User: A lysine on one of the target's helices lies right against this antibody Fv. The target is a DUF6916 family protein from Pokkaliibacter.

Target: MTIPVDLSIVSHEDFHKVLGNTFVVENTGIECTLTSVSARKPHPDLPRTPFSLTFTSNSKAILPQGTYHLINPDLPDLSIFIVPIKEEQTGIVYQAVFN

Starting Fv: VH: EVQLVESGGGLVQPGGSLKLSCAASGFTLSYDEMHWVRQASGKGLEWVGRIIFVFGRIATAYAASMRGRLTISRDDSKNTAFLQMNSLKSDDTAMYYCVIDDISEPEQWGQGTLVTVSS VL: DIVMTQSPLSLSVTPGEPASISCRSSQSLLYSDGDNNLEWYLQKPGQSPQPLIYLASKRDSGVPDRFSGSGSGTDFTLKIIRVEAEDAGTYYCMQVFQLPLTFGQGTRLEIK

Structure prediction before any mutation:
């Protein structure tokens, strides 16, 4: 395990680069896929454009909201606070919000 | 004008090493995703690996058949990416291309550099 | 790994006639955003591959409109309405859905 990414420096553009990638949610046996990146209003005076992400899992098991280590061996480790927002046929949709 | 020029290919014995270079001009590598793709003579194309800058870090990925024998890197001061290949085998003989995926430009392929692994 | 299968592997076409090349993937290339992550390339003799089509159906800059891509999910087609002499070479499909990136085995197009 490496030091997770500093989330204060990430942008929606970083996540667009990895849209569709699958992550193992460490210590849960669950995999999730980054399924959307939604940028809010861009504003030149803001230090970062606010955005939200959805991750869709491959399991009907529901992870309680909290911070999870998301592991993909081809990418830096992420430690992201996620909230379950929707149940789908084969999994659960989680949201992460960045301001 | 965007250009990619590969170099460093040549004849090497099995078990040997080579370091390939991909020099970029007309853009800056630090914002691009770069791939290495190879093609054995008279054969199809095979992805070898990738380097990307994301989340403030460099991340690499490699084809399973090459994992443990390759290192992809870049030197931003030279605007150049590298492919270090070790423990070369005869079936690594191929033309090696670098490929840049730039969001503002069409994908760009270099001309290739030939690696021949023969005893 | 996603296996990409092209057919035919070789095609000989009279100038001015149509050509059609099929590419099938072993799993769907359709992303949740509705995009098919499939690209087409042409490799002319003695040259590196050059891009033709991205997202299964969109022509890259500078590609003549006689080239068109279609299909979704697992079945994709590249069509050339009226083949010209400069279209000769080997055509490849490539999936960019997931790593490792994988290519079809290629279709050699010859002009009679």
């Amino acid at each position: 395990m490496t030091i997770p990414v500093d989330l204060s420096i990430v942008s929606h553009e970083d996540f667009h680069k990895v849209l569709g990638n699958t992550f193992v949610v460490e210590n849960t046996g669950i995999e999730c896929t980054l399924t959307s990146v939604s940028a809010r209003k861009p504003h030149p005076d803001l230090p970062r454009t606010p955005f939200s992400l959805t991750f869709t899992s491959n399991s009907k098991a529901i992870l309680p909201q909290g911070t999870y280590h998301l592991i993909n061996p081809d990418l830096p480790d992420l430690s992201i606070f996620i909230v379950p927002i929707k149940e789908e046929q084969t999994g659960i949709v989680y949201q992460a919000v960045f301001n | 004008e965007v250009q990619l020029v590969e170099s460093g290919g040549g004849l090497v014995q099995p078990g040997g090493s080579l370091k390939l270079s991909c020099a970029a001009s007309g853009f800056t590598l630090s914002y691009d995703e770069m791939h290495w793709v190879r093609q054995a003579s008279g054969k199809g194309l095979e992805w070898v690996g990738r380097i990307i800058f994301v989340f403030g870090r460099i991340a690499t990925a490699y084809a399973a058949s090459m994992r443990g024998r390759l290192t992809i890197s870049r030197d931003d001061s030279k605007n150049t990416a590298f492919l270090q290949m070790n423990s070369l085998k005869s079936d690594d003989t191929a033309m090696y291309y670098c490929v840049i995926d730039d969001i503002s430009e069409p994908e760009q392929w270099g001309q290739g550099t030939l690696v021949t692994v023969s005893s | 790994d996603i296996v990409m299968t092209q057919s035919p592997l070789s095609l000989s076409v009279t100038p001015g006639e149509p050509a059609s090349i099929s590419c099938r993937s072993s799993q769907s290339l359709l992303y949740s955003d509705g995009d098919n992550n499939l690209e087409w390339y042409l490799q002319k003799p003695g040259q590196s591959p050059q891009p033709l089509i991205y997202l299964a159906s969109k022509r890259d800059s500078g590609v003549p409109d006689r080239f068109s891509g279609s299909g979704s999910g697992t079945d994709f087609t590249l069509k050339i309405i009226r083949v010209e002499a400069e279209d000769a070479g080997t055509y490849y499909c490539m999936q960019v859905f997931q790593l490792p990136l994988t290519f079809g085995q290629g279709t050699r197009l010859e002009i009679k």

How do they meet?

Reply: That lysine, Lys17, meets the second VH loop, while VL reaches Leu19, Gly20 and Thr35. Binder residues carry VH or VL and are numbered sequentially along each chain; the rest are the target's. All structures and binding outcomes here are computed, not measured. Each mutant is compared with the incumbent, the best design so far.

User: VH Arg50 hydrogen-bonds to the Asp74 backbone. What does methionine in its place do?

Reply: Decline, predicted to be large, with no reliable binding pose. Methionine's side chain cannot donate that bond, a likely cause.

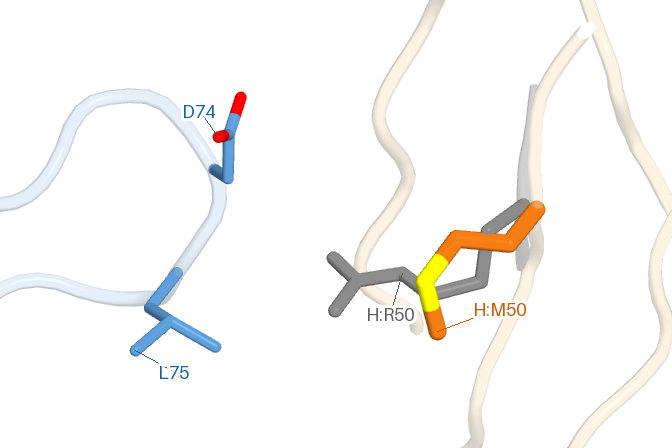
Methionine in place of VH Arg50, near Asp74 and Leu75, with the old side chain gray, the new orange and the target blue. The close-ups each come from a single predicted structure, whose polar contacts are dashed; the discussion ignores those that don't recur across predictions.

User: Take isoleucine in place of VH Val54, lysine in place of VH Ile103 and leucine in place of VL Phe97. Only the valine has steady contacts, with Asp14 and Lys17. Worth keeping?

Reply: Yes, predicted binding improves, making this the incumbent. The longer isoleucine adds Pro76, though a few contacts elsewhere lapse. The other two make no steady contact, but no substitution can be credited alone.

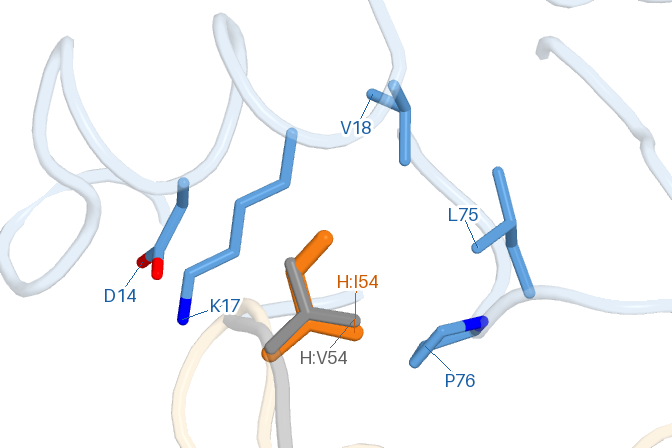
Isoleucine in place of VH Val54, near Asp14, Lys17 and Pro76.

User: Next come proline in place of VH Arg50, lysine in place of VH Arg57 and valine in place of VH Ala59. The arginines bond to backbone, at Asp74 and at Ile3 and Pro4 respectively; the alanine touches Pro76. Keep or drop?

Reply: Drop it; predicted binding suffers badly, and the pose is uncertain. Losing VH Arg50 may be enough to explain that.

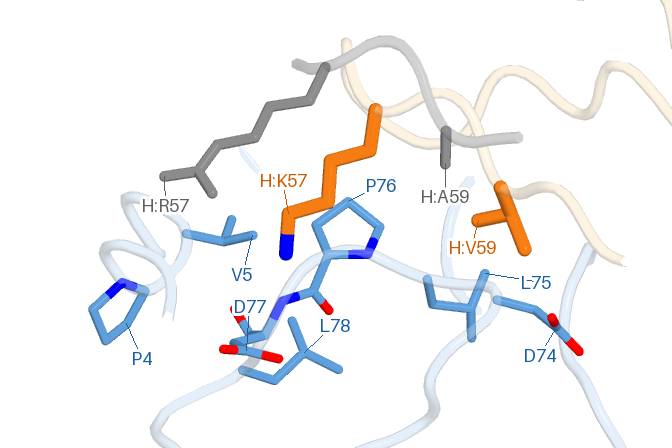
Lysine in place of VH Arg57 and valine in place of VH Ala59, near Pro4, Val5 and Pro76.

User: Consider lysine in place of VH Ile54, tryptophan in place of VH Gly56 and tyrosine in place of VL Asp33. The isoleucine touches Asp14, Lys17 and Pro76, the glycine grazes Ile9, and the aspartate has no steady partner. Should we expect improvement?

Reply: No, expect a steep decline, without a dependable pose. Charge near Lys17 or bulk replacing glycine could be responsible.

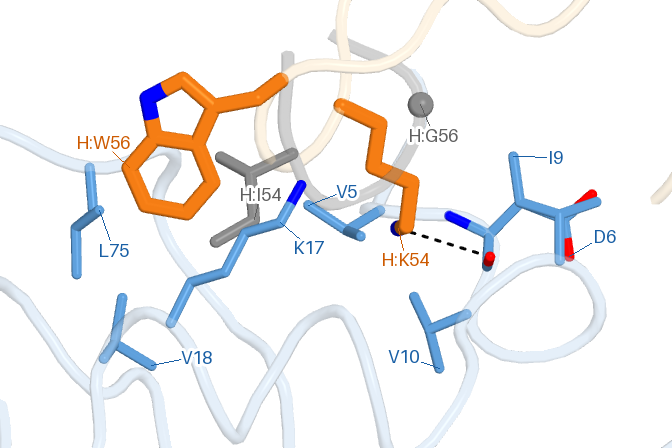
Lysine in place of VH Ile54 and tryptophan in place of VH Gly56, near Ile9 and Lys17.

User: VH Phe55 nestles among Val5, Val10, Asp14, Phe15, Pro76 and Leu78, with a backbone bond to Asp14. Which way does binding move with valine in its place?

Reply: Sharply downward in the prediction, with no convincing pose. Valine is probably too small for this largely hydrophobic pocket.

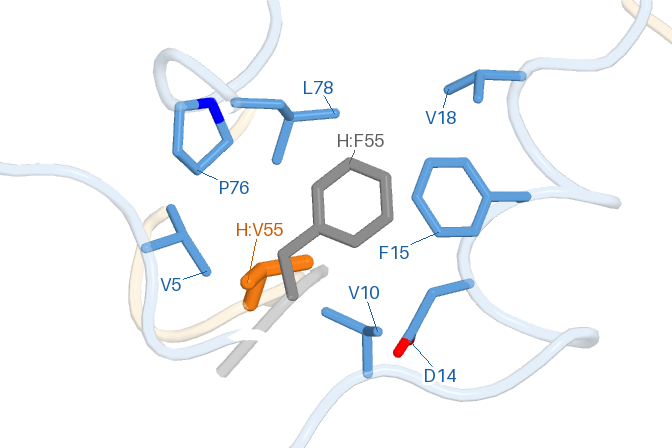
Valine in place of VH Phe55, near Val10, Phe15 and Leu78.

User: A verdict on lysine in place of VH Phe55, in that same pocket?

Reply: Decline, again large as modelled, and the pose is doubtful. Burying a charge among nonpolar side chains is probably costly.

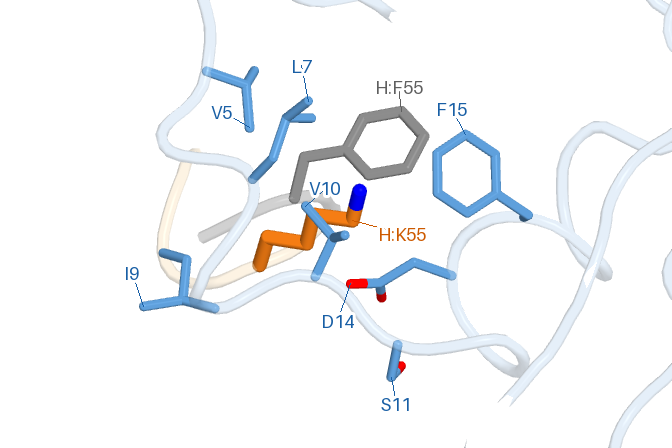
Lysine in place of VH Phe55, near Val10, Asp14 and Phe15.

User: Would tyrosine in place of VH Phe55 be worth adopting there?

Reply: No, predicted binding falls steeply, leaving no trustworthy pose. The ring remains, so the pocket may lack room or a partner for the hydroxyl.

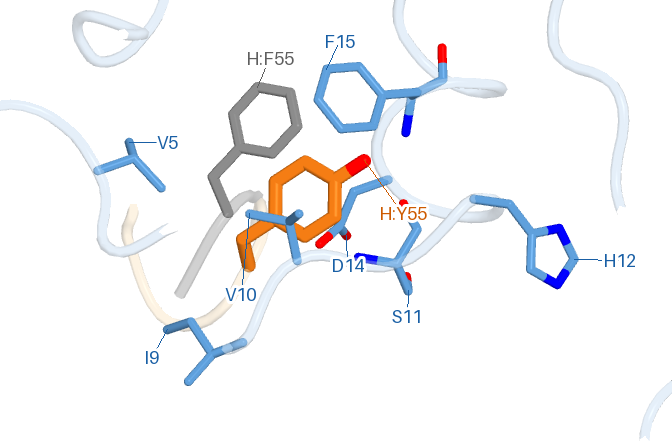
Tyrosine in place of VH Phe55, near Val10, Ser11 and Phe15.

User: Now tryptophan in place of VH Tyr31, phenylalanine in place of VH Ala59 and glutamine in place of VL Ser32. The tyrosine lacks steady contacts, the alanine touches Pro76, and the serine bonds to the Thr35 backbone. Keep or drop?

Reply: Drop it; computed binding is far worse, and no pose is secure. All three add bulk, so crowding is plausible, but the culprit is unclear.

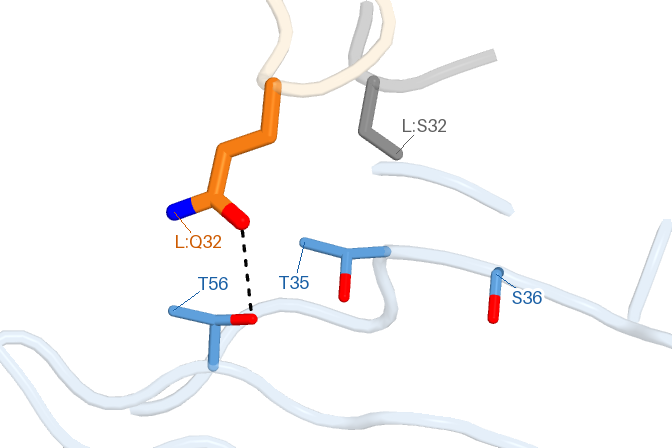
Glutamine in place of VL Ser32, near Thr35, Ser36 and Thr56.

User: Should we expect improvement from asparagine in place of VH Phe55, the pocket's occupant?

Reply: No, expect a large decline and an unresolved pose. A small polar amide presumably replaces little of the ring's hydrophobic contact.

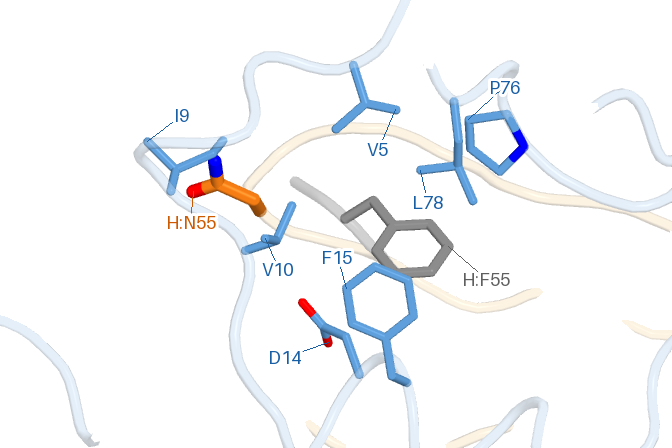
Asparagine in place of VH Phe55, near Val5, Phe15 and Pro76.

User: Take valine in place of VH Ala59, tryptophan in place of VL Tyr31 and histidine in place of VL Ser32. The alanine touches Pro76, the tyrosine covers Leu19, Gly20, Thr33 and Thr35, and the serine bonds to Thr35. Which direction?

Reply: Far downward, by prediction. Valine keeps Pro76, but VH Ile54 and VH Phe55 lose it. Tryptophan loses both threonines, and histidine touches Thr35 without the bond. The larger side chains may displace the binder.

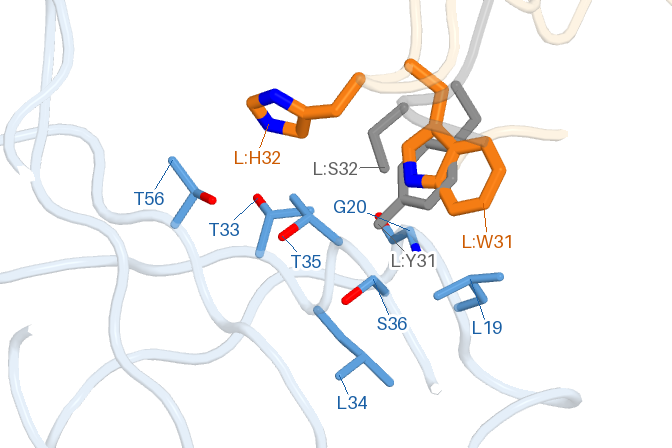
Tryptophan in place of VL Tyr31 and histidine in place of VL Ser32, near Leu19, Gly20 and Thr35.

User: A verdict on leucine in place of VL Tyr31, which covers that Leu19 patch?

Reply: Improvement, as predicted, giving a new incumbent. Leucine retains only Leu19, which VL Asp33 now touches too. A smaller hydrophobe may fit more easily, though the contacts alone don't explain the gain.

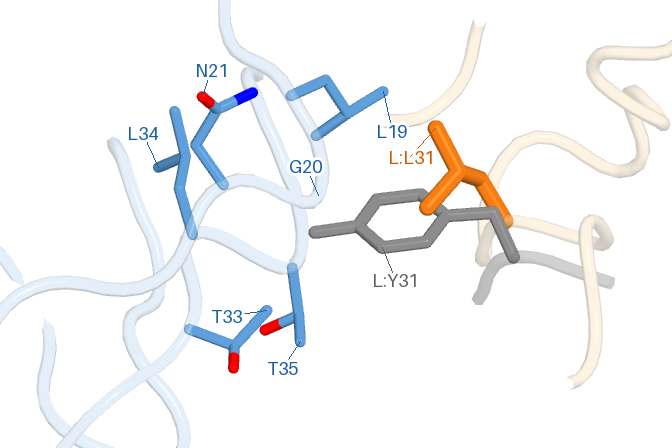
Leucine in place of VL Tyr31, near Leu19, Gly20 and Thr35.

User: What about valine in place of VH Ile54, threonine in place of VH Ile58 and tyrosine in place of VL Asn37? Only the first has steady contacts, now Asp14, Lys17, Leu75 and Pro76. Worth keeping?

Reply: No, predicted binding declines. Valine loses Leu75 and Pro76, threonine makes no steady contact, and tyrosine just brushes His16 and Leu19. This suggests isoleucine's reach helps, without isolating it.

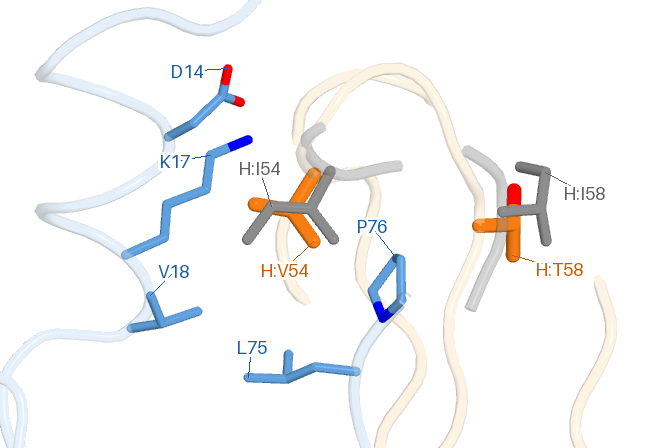
Valine in place of VH Ile54 and threonine in place of VH Ile58, with Lys17, Leu75 and Pro76.

User: VL Asp60 has no steady target contact. Keep or drop serine in its place?

Reply: Either way; predicted binding hardly shifts, so the incumbent stays. Serine is also away from the target, which probably explains it.

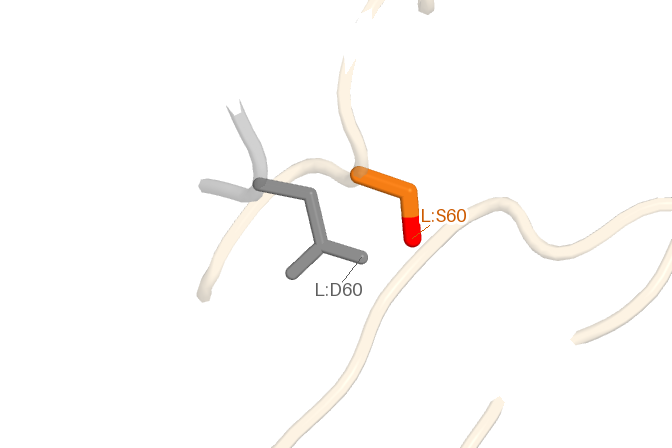
Serine in place of VL Asp60, with no target residue close enough to draw.

User: VH Arg57 bonds to the Ile3 and Pro4 backbone and lies against Ile3, Val5 and Pro76. Should we expect tyrosine in its place to help?

Reply: No, expect a decline. Tyrosine keeps Val5 and Pro76 but loses Ile3 and both bonds, so arginine's hydrogen-bond donors seem to matter.

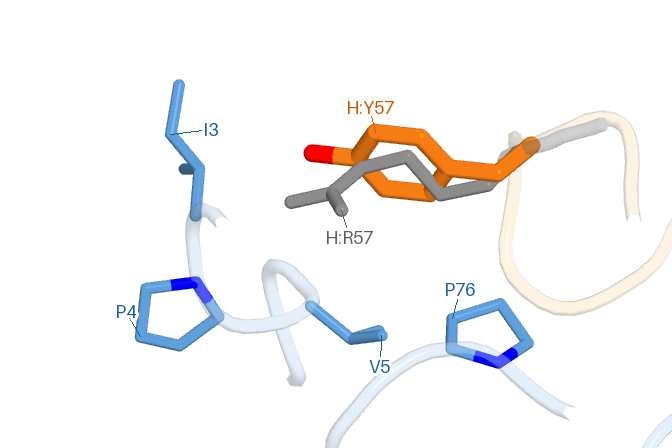
Tyrosine in place of VH Arg57, near Ile3, Pro4, Val5 and Pro76.

User: Consider isoleucine in place of VH Glu33, lysine in place of VH Glu105 and methionine in place of VL Ser32. Neither glutamate has steady contacts; the serine bonds to Thr35. Which direction?

Reply: Upward in the prediction, and this becomes the incumbent. Methionine bonds to Thr35 backbone to backbone and touches Thr35, Ser36 and Val93. Isoleucine meets Lys17, while the new lysine has no steady partner. Added nonpolar contact may explain the shared gain.

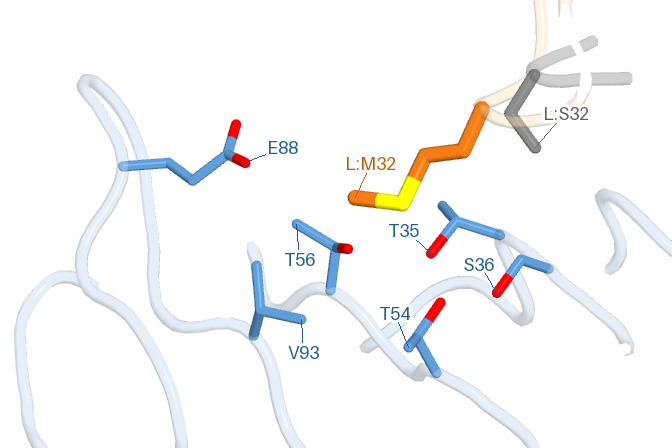
Methionine in place of VL Ser32, near Thr35, Ser36 and Val93.

User: Take leucine in place of VH Tyr31, serine in place of VH Arg50 and asparagine in place of VH Gly56. The tyrosine grazes Lys17, the arginine bonds to Asp74, and the glycine skims Ile9. One word?

Reply: Decline, predicted to be severe, with no credible pose. Serine is probably too short to reach Asp74, though the other substitutions may contribute.

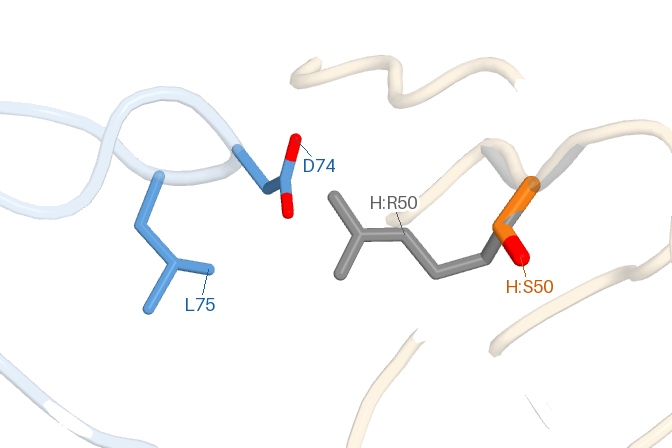
Serine in place of VH Arg50, near Asp74 and Leu75.

User: Which design comes out best?

Reply: The incumbent carrying VH Ile33, Ile54, Lys103 and Lys105 with VL Leu31, Met32 and Leu97. Its predicted binding is far better than the start's, and its modelled interface is confident.

Final Fv: VH: EVQLVESGGGLVQPGGSLKLSCAASGFTLSYDIMHWVRQASGKGLEWVGRIIFIFGRIATAYAASMRGRLTISRDDSKNTAFLQMNSLKSDDTAMYYCVIDDKSKPEQWGQGTLVTVSS VL: DIVMTQSPLSLSVTPGEPASISCRSSQSLLLMDGDNNLEWYLQKPGQSPQPLIYLASKRDSGVPDRFSGSGSGTDFTLKIIRVEAEDAGTYYCMQVLQLPLTFGQGTRLEIK

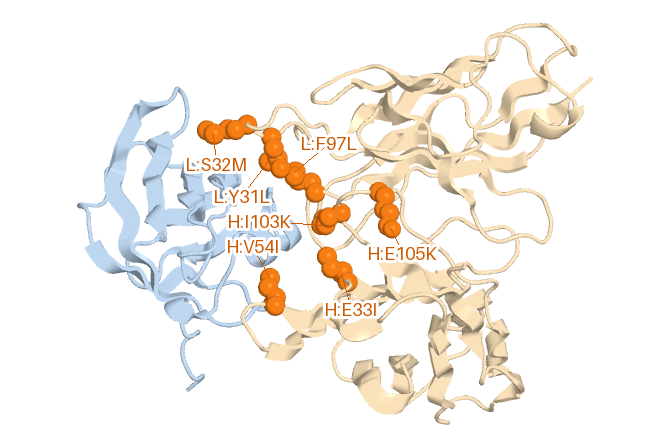
The final complex, with the target pale blue, the binder pale orange and side chains that differ from the start as orange spheres.

User: What does this target want from a binder?

Reply: The predictions favor phenylalanine at VH 55, filling the pocket beside Phe15, and arginines at VH 50 and 57, bonding to target backbone at Asp74 and at Ile3 and Pro4. Leucine suits VL 31, against Leu19. With evidence only from combined substitutions, they also favor isoleucine at VH 54 by Pro76, isoleucine at VH 33 by Lys17, and methionine at VL 32 by Thr35.

They argue against smaller, charged or hydroxyl-bearing side chains in the pocket, and against replacing either arginine. Enlarging VH Gly56 or VH Ala59 also looks risky, though neither changes alone in any mutant.